# Designing a minibinder against TipAS

The target is the TipAS antibiotic-recognition domain-containing protein from Actinomycetes.

Target sequence: GRQIASVRTTLHKTEEGKELMAEEMFDGVDHNAHAREVTERWGRSAYEEGDRWWRSLGEEGKKAFLDEHEAIARDWGRAREAGAGPGGEQAQDIARRHCAWLSTTAAPSRSYVIGLGEMYAADPRFGKNYDRYGDGTAAFVRDALTIYAEHRLSD

Starting minibinder: MSELEKLEEELEMIEEIIEELMELIAEYFDDYSGDNPAGMVKAYKLIRILIKFMNKKERIKKKIKELKQ

Folding the sequences together gives this model.
Amino acid sequence: GRQIASVRTTLHKTEEGKELMAEEMFDGVDHNAHAREVTERWGRSAYEEGDRWWRSLGEEGKKAFLDEHEAIARDWGRAREAGAGPGGEQAQDIARRHCAWLSTTAAPSRSYVIGLGEMYAADPRFGKNYDRYGDGTAAFVRDALTIYAEHRLSD
Amino acid sequence: MSELEKLEEELEMIEEIIEELMELIAEYFDDYSGDNPAGMVKAYKLIRILIKFMNKKERIKKKIKELKQ
């Protein structure tokens, strides 16, 4: 039934792009009743895909992934502390590295990166990874990523 | 049902989906002792979907505003 179609569509999304999960959600799903059920199915699919990818990395690959994210987060904090402008050379190089890091899990588009930055700044659950390196770091990240995406990325 | 009523109903559904996704994503960030990278990767797979819905929400809000002018 619909669960089998959901799995099949998730596989196509990894090959094709950006809106297939949204389209699948509207096909055959009652708009009013099922937000939690549908998001739980997406959660399971994302969990399985992420777990499979993580397990496919060797110990060196896992370490490199972790170390680069940590280095990016620390560099964001340092740039903010130093008074760098979010559109300046220092911040934009960090944004480039951040987007390169993102591409290991999903190819980033302009609207994705801008939305991600907004999420970091708006919700402490998501921004805490950057605010631990100084109050206001997540907002600085949002500003720098938005500038980067507007200049360097497309939808 | 009018075009406006259909859009408002769709917006409400999308807002519910966004709320549920944000809760699930936050759980994945914390699932493996906070900064667990496996949780982070799983969360980022869901964030792609969340962002698509956030963008859809803004398009629908714009269309509703146009219809109310």

All structures and binding effects here are predictions, not measurements, and may be mistaken.

## The helices beside target A35, T39 and W42

The first mutant puts E20D, P37R and N55Q into the binder and is predicted to bind worse than the start. Originally, E20 in helix 1 rests on target T39, P37 in helix 2 meets target W54 and L66, and N55 grazes target S111. The mutant cannot be placed reliably on the target, so its contacts offer no explanation.

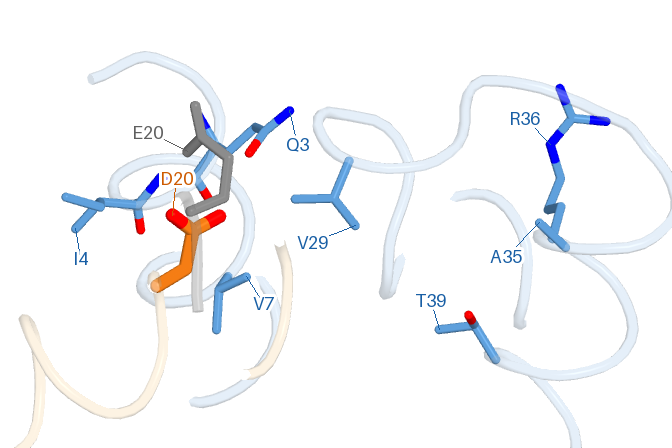
E20D near target A35, R36 and T39, with the old side chain gray, the new one orange and target residues blue. Dashes in these pictures mark polar contacts in a single prediction; only those that persist from model to model count as bonds in the text.

With I17V and L46Y, predicted affinity falls. Binder I17 originally lies against target A35, and L46 against target W42, G43 and A46. Tyrosine may be too bulky for leucine's place, but the new arrangement is too uncertain to tell.

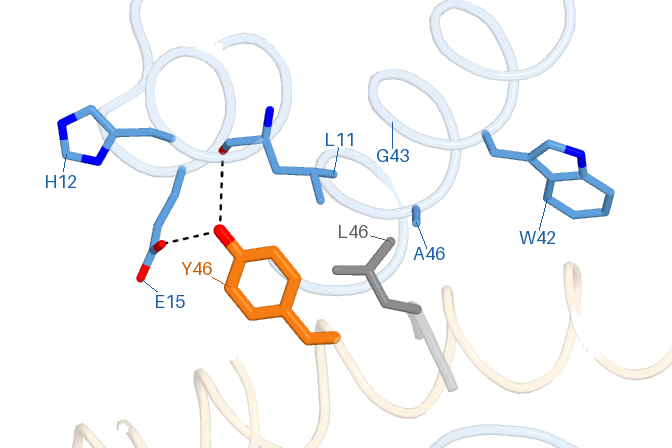
L46Y beside target W42, G43 and A46.

The helix 1 swaps I17R, E20N and D31R also lower predicted affinity, leaving the start as the current lead. Binder D31 has no stable partner to lose, whereas I17 and E20 cover target A35 and T39. Charge at position 17 may suit this surface poorly, though again no dependable pose emerges.

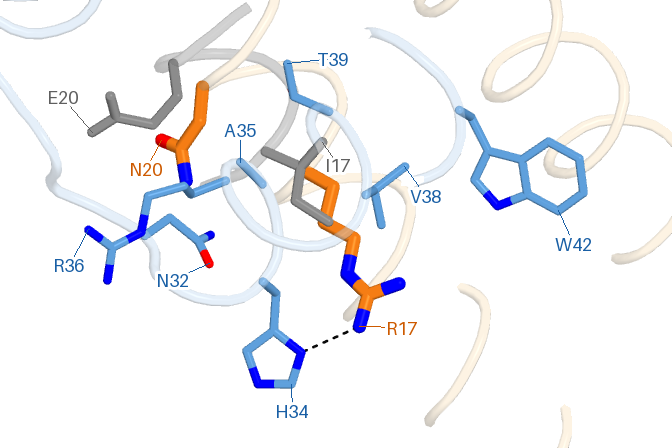
I17R and E20N near target A35, V38 and T39.

The mutant with E9A and L50A is predicted to bind better and becomes the current lead. Binder A9 brushes target F26 and H31, where glutamate had no lasting contact, while A50 gives up a faint touch on target M119. Binder M22 now meets target M119 instead of D123, and I51 gains target L116. Trimming side chains may let the helices settle closer, but neither swap can be credited alone.

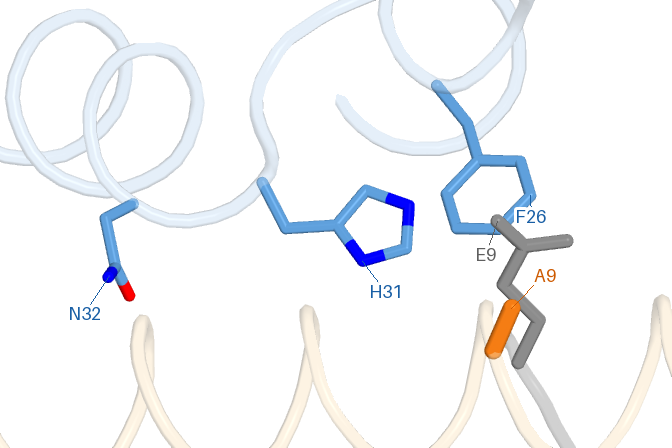
E9A near target F26, H31 and N32.

Adding E20M and I47A raises predicted affinity, and both are carried forward. M20 keeps glutamate's contacts with target R36 and T39 and adds A35, plausibly because a flexible nonpolar chain spreads well over that helix. In helix 2, A47 retains target M119 but gives up Y112 and L116, so the large side chain there appears dispensable.

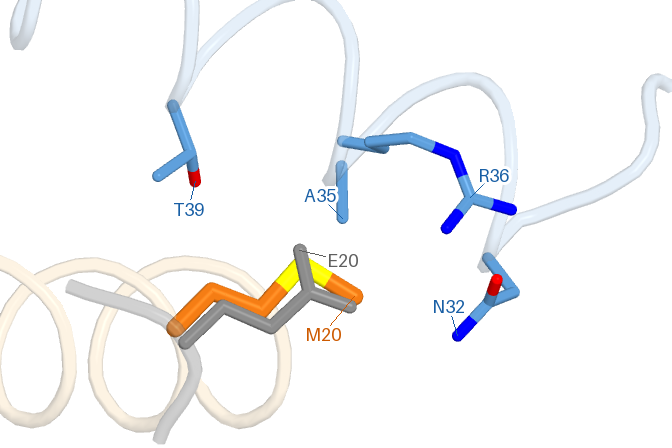
E20M beside target A35, R36 and T39.

Together, I17E, E23P and I25M are predicted to bind worse than the current lead. E17 trades packing on target A35 for a hydrogen bond to H34, and M25 adds target M119 to its contact with F126. P23 loses the salt bridge to target R125, and proline, lacking a backbone NH, may also distort helix 1. The new contacts apparently fail to offset these costs.

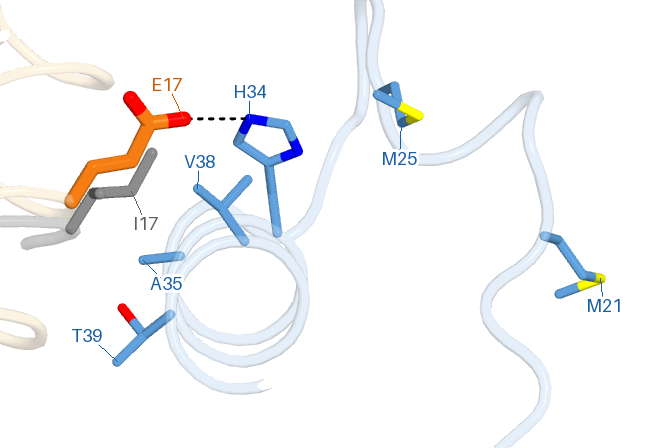
I17E near target H34, A35 and V38.

## Helix 2, target W53 and Y112, and the flanking helix 1

With N36D and Y44L, predicted affinity rises, making this the current lead. D36, in the binder's loop, picks up a glancing contact with target Y47. L44 keeps tyrosine's packing against target W101, L102 and L116 and the backbone hydrogen bond to Y112, but loses both packing and a hydrogen bond with target Y120. Leucine seems sufficient for this hydrophobic pocket, although D36 may share the credit.

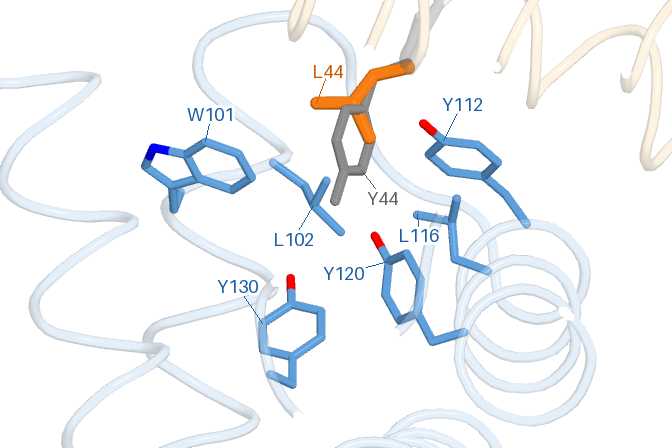
Y44L among target W101, L102, Y112, L116 and Y120.

The pair I17V and K45R leaves predicted affinity about the same, and neither is kept. V17 covers target A35 and V38 as isoleucine does. R45 gains a salt bridge to target E49 and further hydrogen bonding to T105, but loses lysine's packing on target A46 and G50. These gains and losses may cancel.

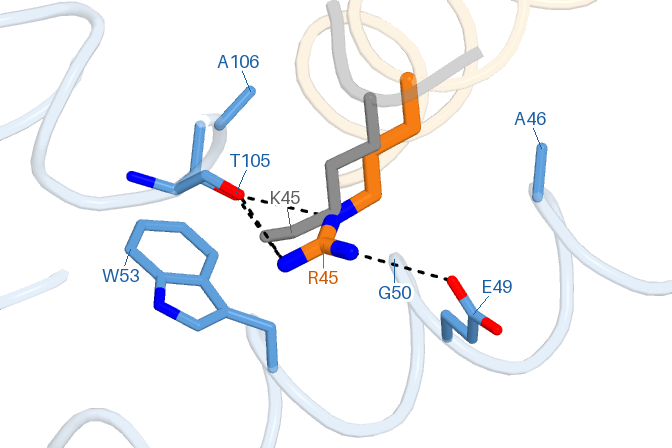
K45R near target A46, E49, G50 and T105.

The mutant carrying I25F and V41A is predicted to bind far worse. Binder V41 nestles among target G50, W53, F65 and T105, of which alanine reaches only W53. F25 keeps target F126 and adds M119, while binder K42 loses its salt bridge to target D51. An underfilled pocket at position 41 is a likely cause, though the ring at 25 could also disturb the fit.

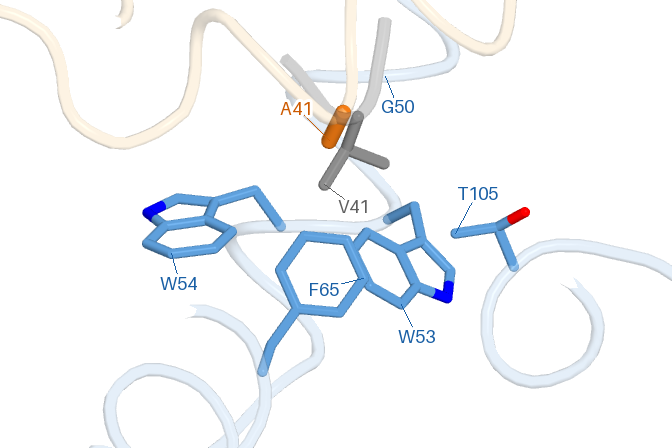
V41A among target G50, W53, F65 and T105.

After the swaps R48V and I51H, predicted affinity falls sharply. V48 still touches target Y112 but cannot make arginine's hydrogen bond to the target A107 backbone. H51 hydrogen-bonds to target S111 and keeps Y112, abandoning G115, L116 and M119. The binder shifts and its L44 loses target L116, suggesting that a polar ring is a poor substitute on this nonpolar patch.

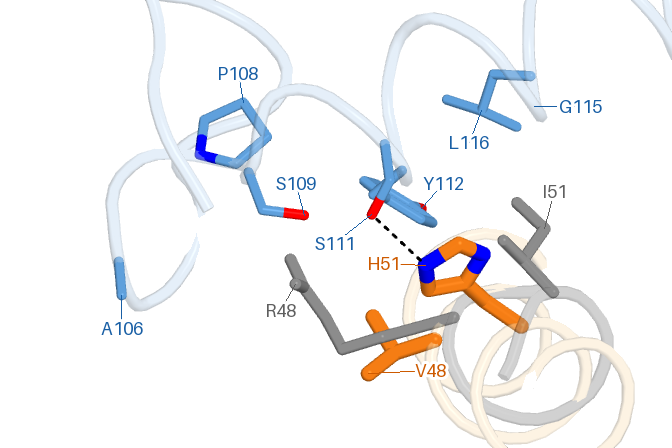
I51H and R48V near target S111, Y112, G115 and L116.

In helix 1, I17E and M20K give a mutant predicted to bind worse. The binder's I17 and M20 together cover target A35, R36, V38 and T39. E17 only skims this stretch, and K20 finds no steady partner. Charged groups probably favor water over this surface, and target R36 may repel the lysine.

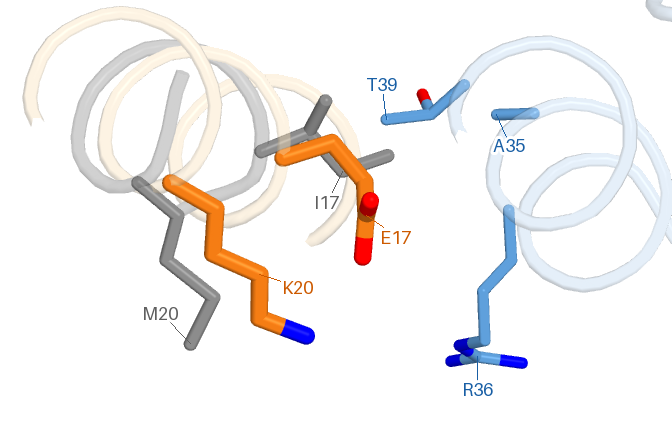
I17E and M20K near target A35, R36 and T39, with the old binder laid onto the new pose.

Combining V41A, R48K and I49G causes a large fall in predicted affinity. A41 again retains only target W53, K48 lacks the hydrogen bond to the target A107 backbone, and G49 hardly reaches target W42, on which isoleucine rests. Glycine may also loosen helix 2. The repeated result strengthens the suspicion about V41A without isolating it.

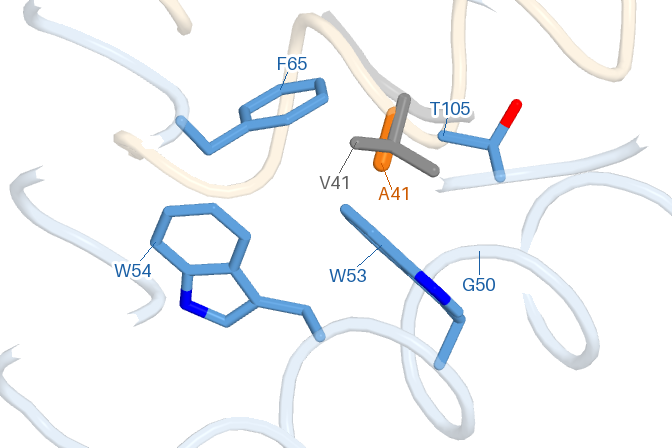
V41A with target G50, W53, W54, F65 and T105.

With A9G and A38L, the binder is predicted to bind worse. Position 9 grazes target H31 either way. L38 adds target D51 to alanine's contact with W54, but binder Y28, V41 and K42 lose target Y47, T105 and G50, respectively. Leucine may wedge its neighbors away, or glycine may destabilize helix 1.

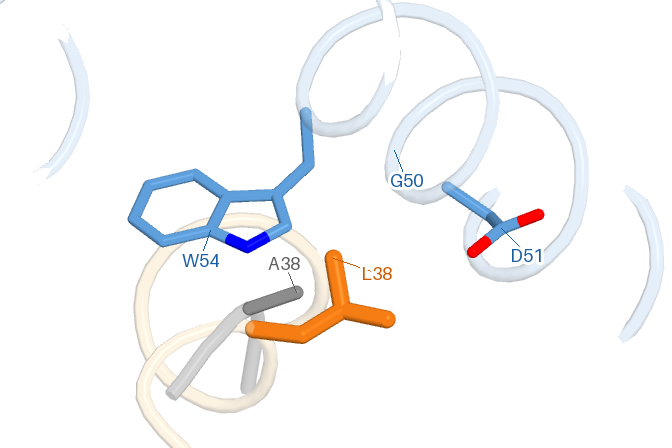
A38L beside target G50, D51 and W54.

The swaps K42A and K45E lower predicted affinity greatly. A42 forfeits the salt bridge to target D51. E45 keeps target A46 but loses E49, G50 and the hydrogen bond to the T105 backbone. Since target E49 and D51 make this edge acidic, removing positive charges and adding a negative one probably turns attraction into repulsion.

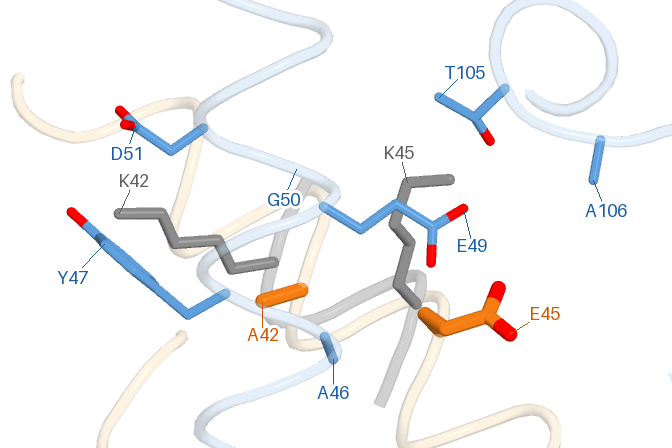
K45E and K42A near target E49, D51 and T105.

## The rim, from target N129 and W54 to H31

The mutant with L21I, F29I and S33H is predicted to bind better, and all three swaps enter the current lead. I21 keeps leucine's contact with target T39. F29 lay against target K128 and N129, whereas I29 only brushes that region. H33 hydrogen-bonds to target N129, where serine had no stable contact, and binder P37 gains target L66. A polar partner may suit N129 better than a phenyl ring, though the swaps are not tested separately.

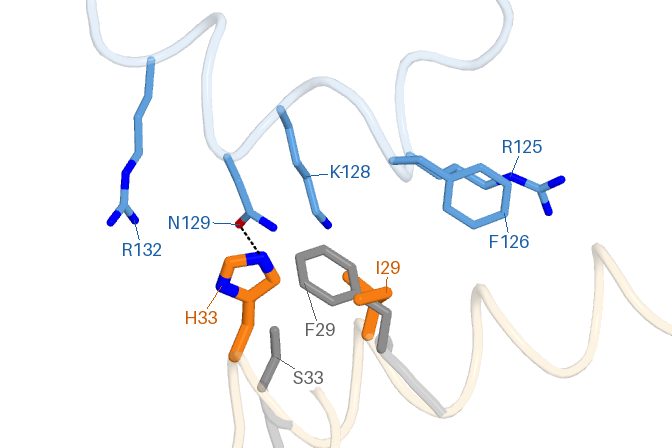
F29I and S33H near target R125, F126, K128 and N129.

With Y32S, A38M and R48I, predicted affinity falls steeply. S32 loses tyrosine's light contacts with target L66, H69 and N129, while I48 touches target Y112 as arginine does. M38 spreads beyond target W54 onto Y47, G50 and D51. The binder moves, and its M13 and I17 lose target H34 and V38. As with A38L, bulk at 38 may displace the helices, but the other swaps could contribute.

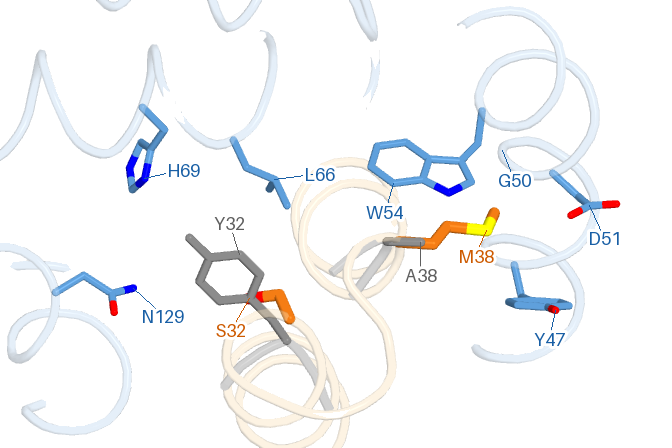
A38M and Y32S near target Y47, W54, L66, H69 and N129.

The pair L46F and K52D is predicted to bind worse. F46 exchanges target W42 for Y47, and D52 loses lysine's salt bridge to target E15, placing like charges near each other. Taken with L46Y, this suggests that aromatic rings fit position 46 poorly, although the charge reversal could explain this result by itself.

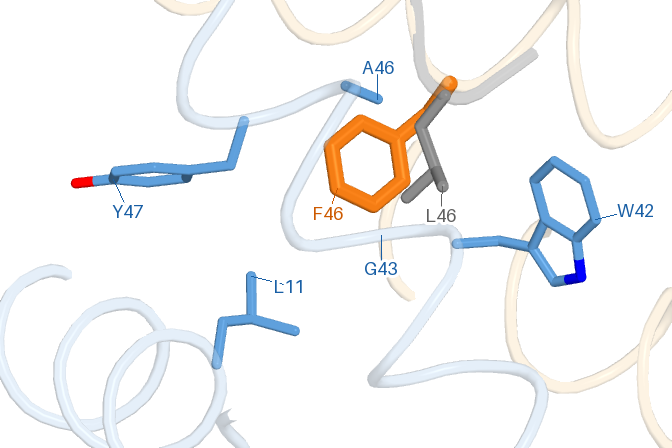
L46F beside target W42, G43, A46 and Y47.

With A9F and E16M, predicted affinity is essentially unchanged, so the current lead stays. F9 rests on target H31 instead of F26. M16 keeps target H31 and A35 and replaces glutamate's hydrogen bond to N32 with packing. This end of helix 1 seems able to exchange one contact for another at little cost.

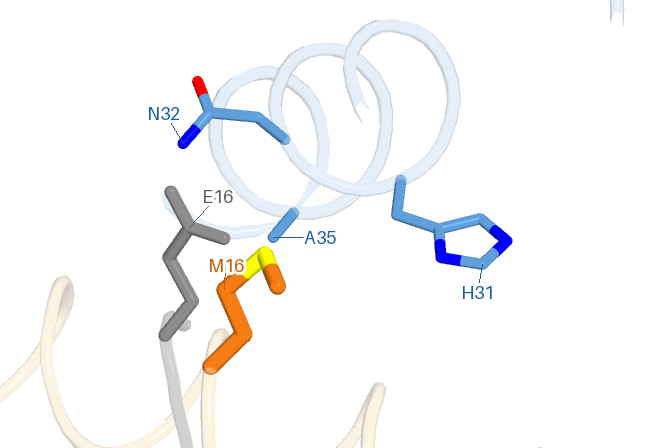
E16M near target H31, N32 and A35.

The mutant carrying I17V, P37G and K63M is predicted to bind worse. V17 preserves contact with target A35 and V38, and binder position 63 has no steady partner in either form. G37 scarcely reaches target W54 and L66, which proline's ring covers. Losing that ring's packing and rigidity is the likeliest cause, since I17V is tolerated alongside K45R.

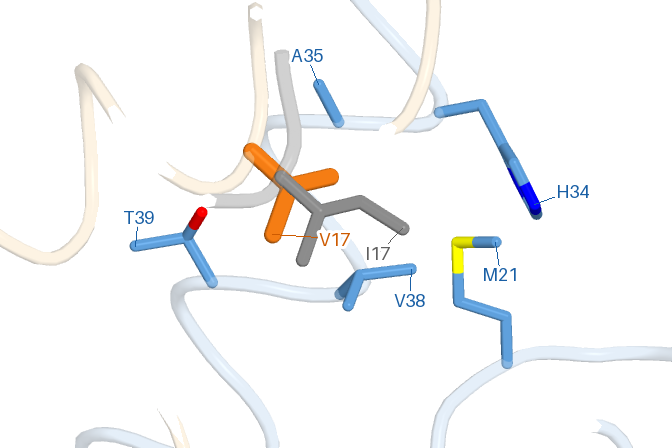
I17V near target H34, A35, V38 and T39.

## The whole interface

The best design carries E9A, E20M, L21I, F29I, S33H, N36D, Y44L, I47A and L50A. It is predicted to bind far better than the start, and its interface is modelled with confidence.

Final sequence: MSELEKLEAELEMIEEIIEMIMELIAEYIDDYHGDDPAGMVKALKLARIAIKFMNKKERIKKKIKELKQ

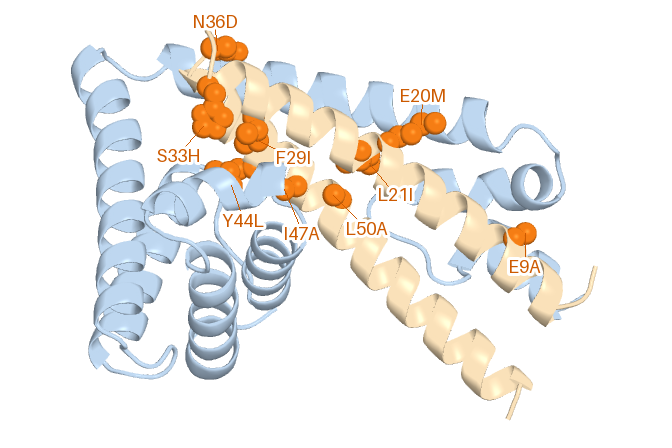
The final complex, with the target pale blue, the binder pale orange and side chains that differ from the start as orange spheres.

Every mutant combines swaps, so preferences at single positions are inferences. In binder helix 2, the predictions favor closely fitted nonpolar side chains: P37 on target W54 and L66, V41 by target W53, L44 among target W101, L102 and L116, L46 on target W42, and I51 by target L116 and M119. Alanine suits position 38 and suffices at 47 and 50.

Around these, the predictions favor positive side chains facing the target's acids: binder K42 at D51, lysine or arginine at 45 by E49, and K52 at E15. Binder R48 also looks worth keeping, since every mutant replacing it has far lower predicted affinity, although its contacts do not fully explain why.

In helix 1, they favor nonpolar side chains at 17 and 20 over target A35, V38 and T39, and a hydrogen-bonding residue at 33 for target N129. They argue against charge on the 17 and 20 patch, bulk at 38, shrinking 41, aromatic rings at 46, a polar ring at 51, acids at 45 or 52, and new glycines or prolines within the helices.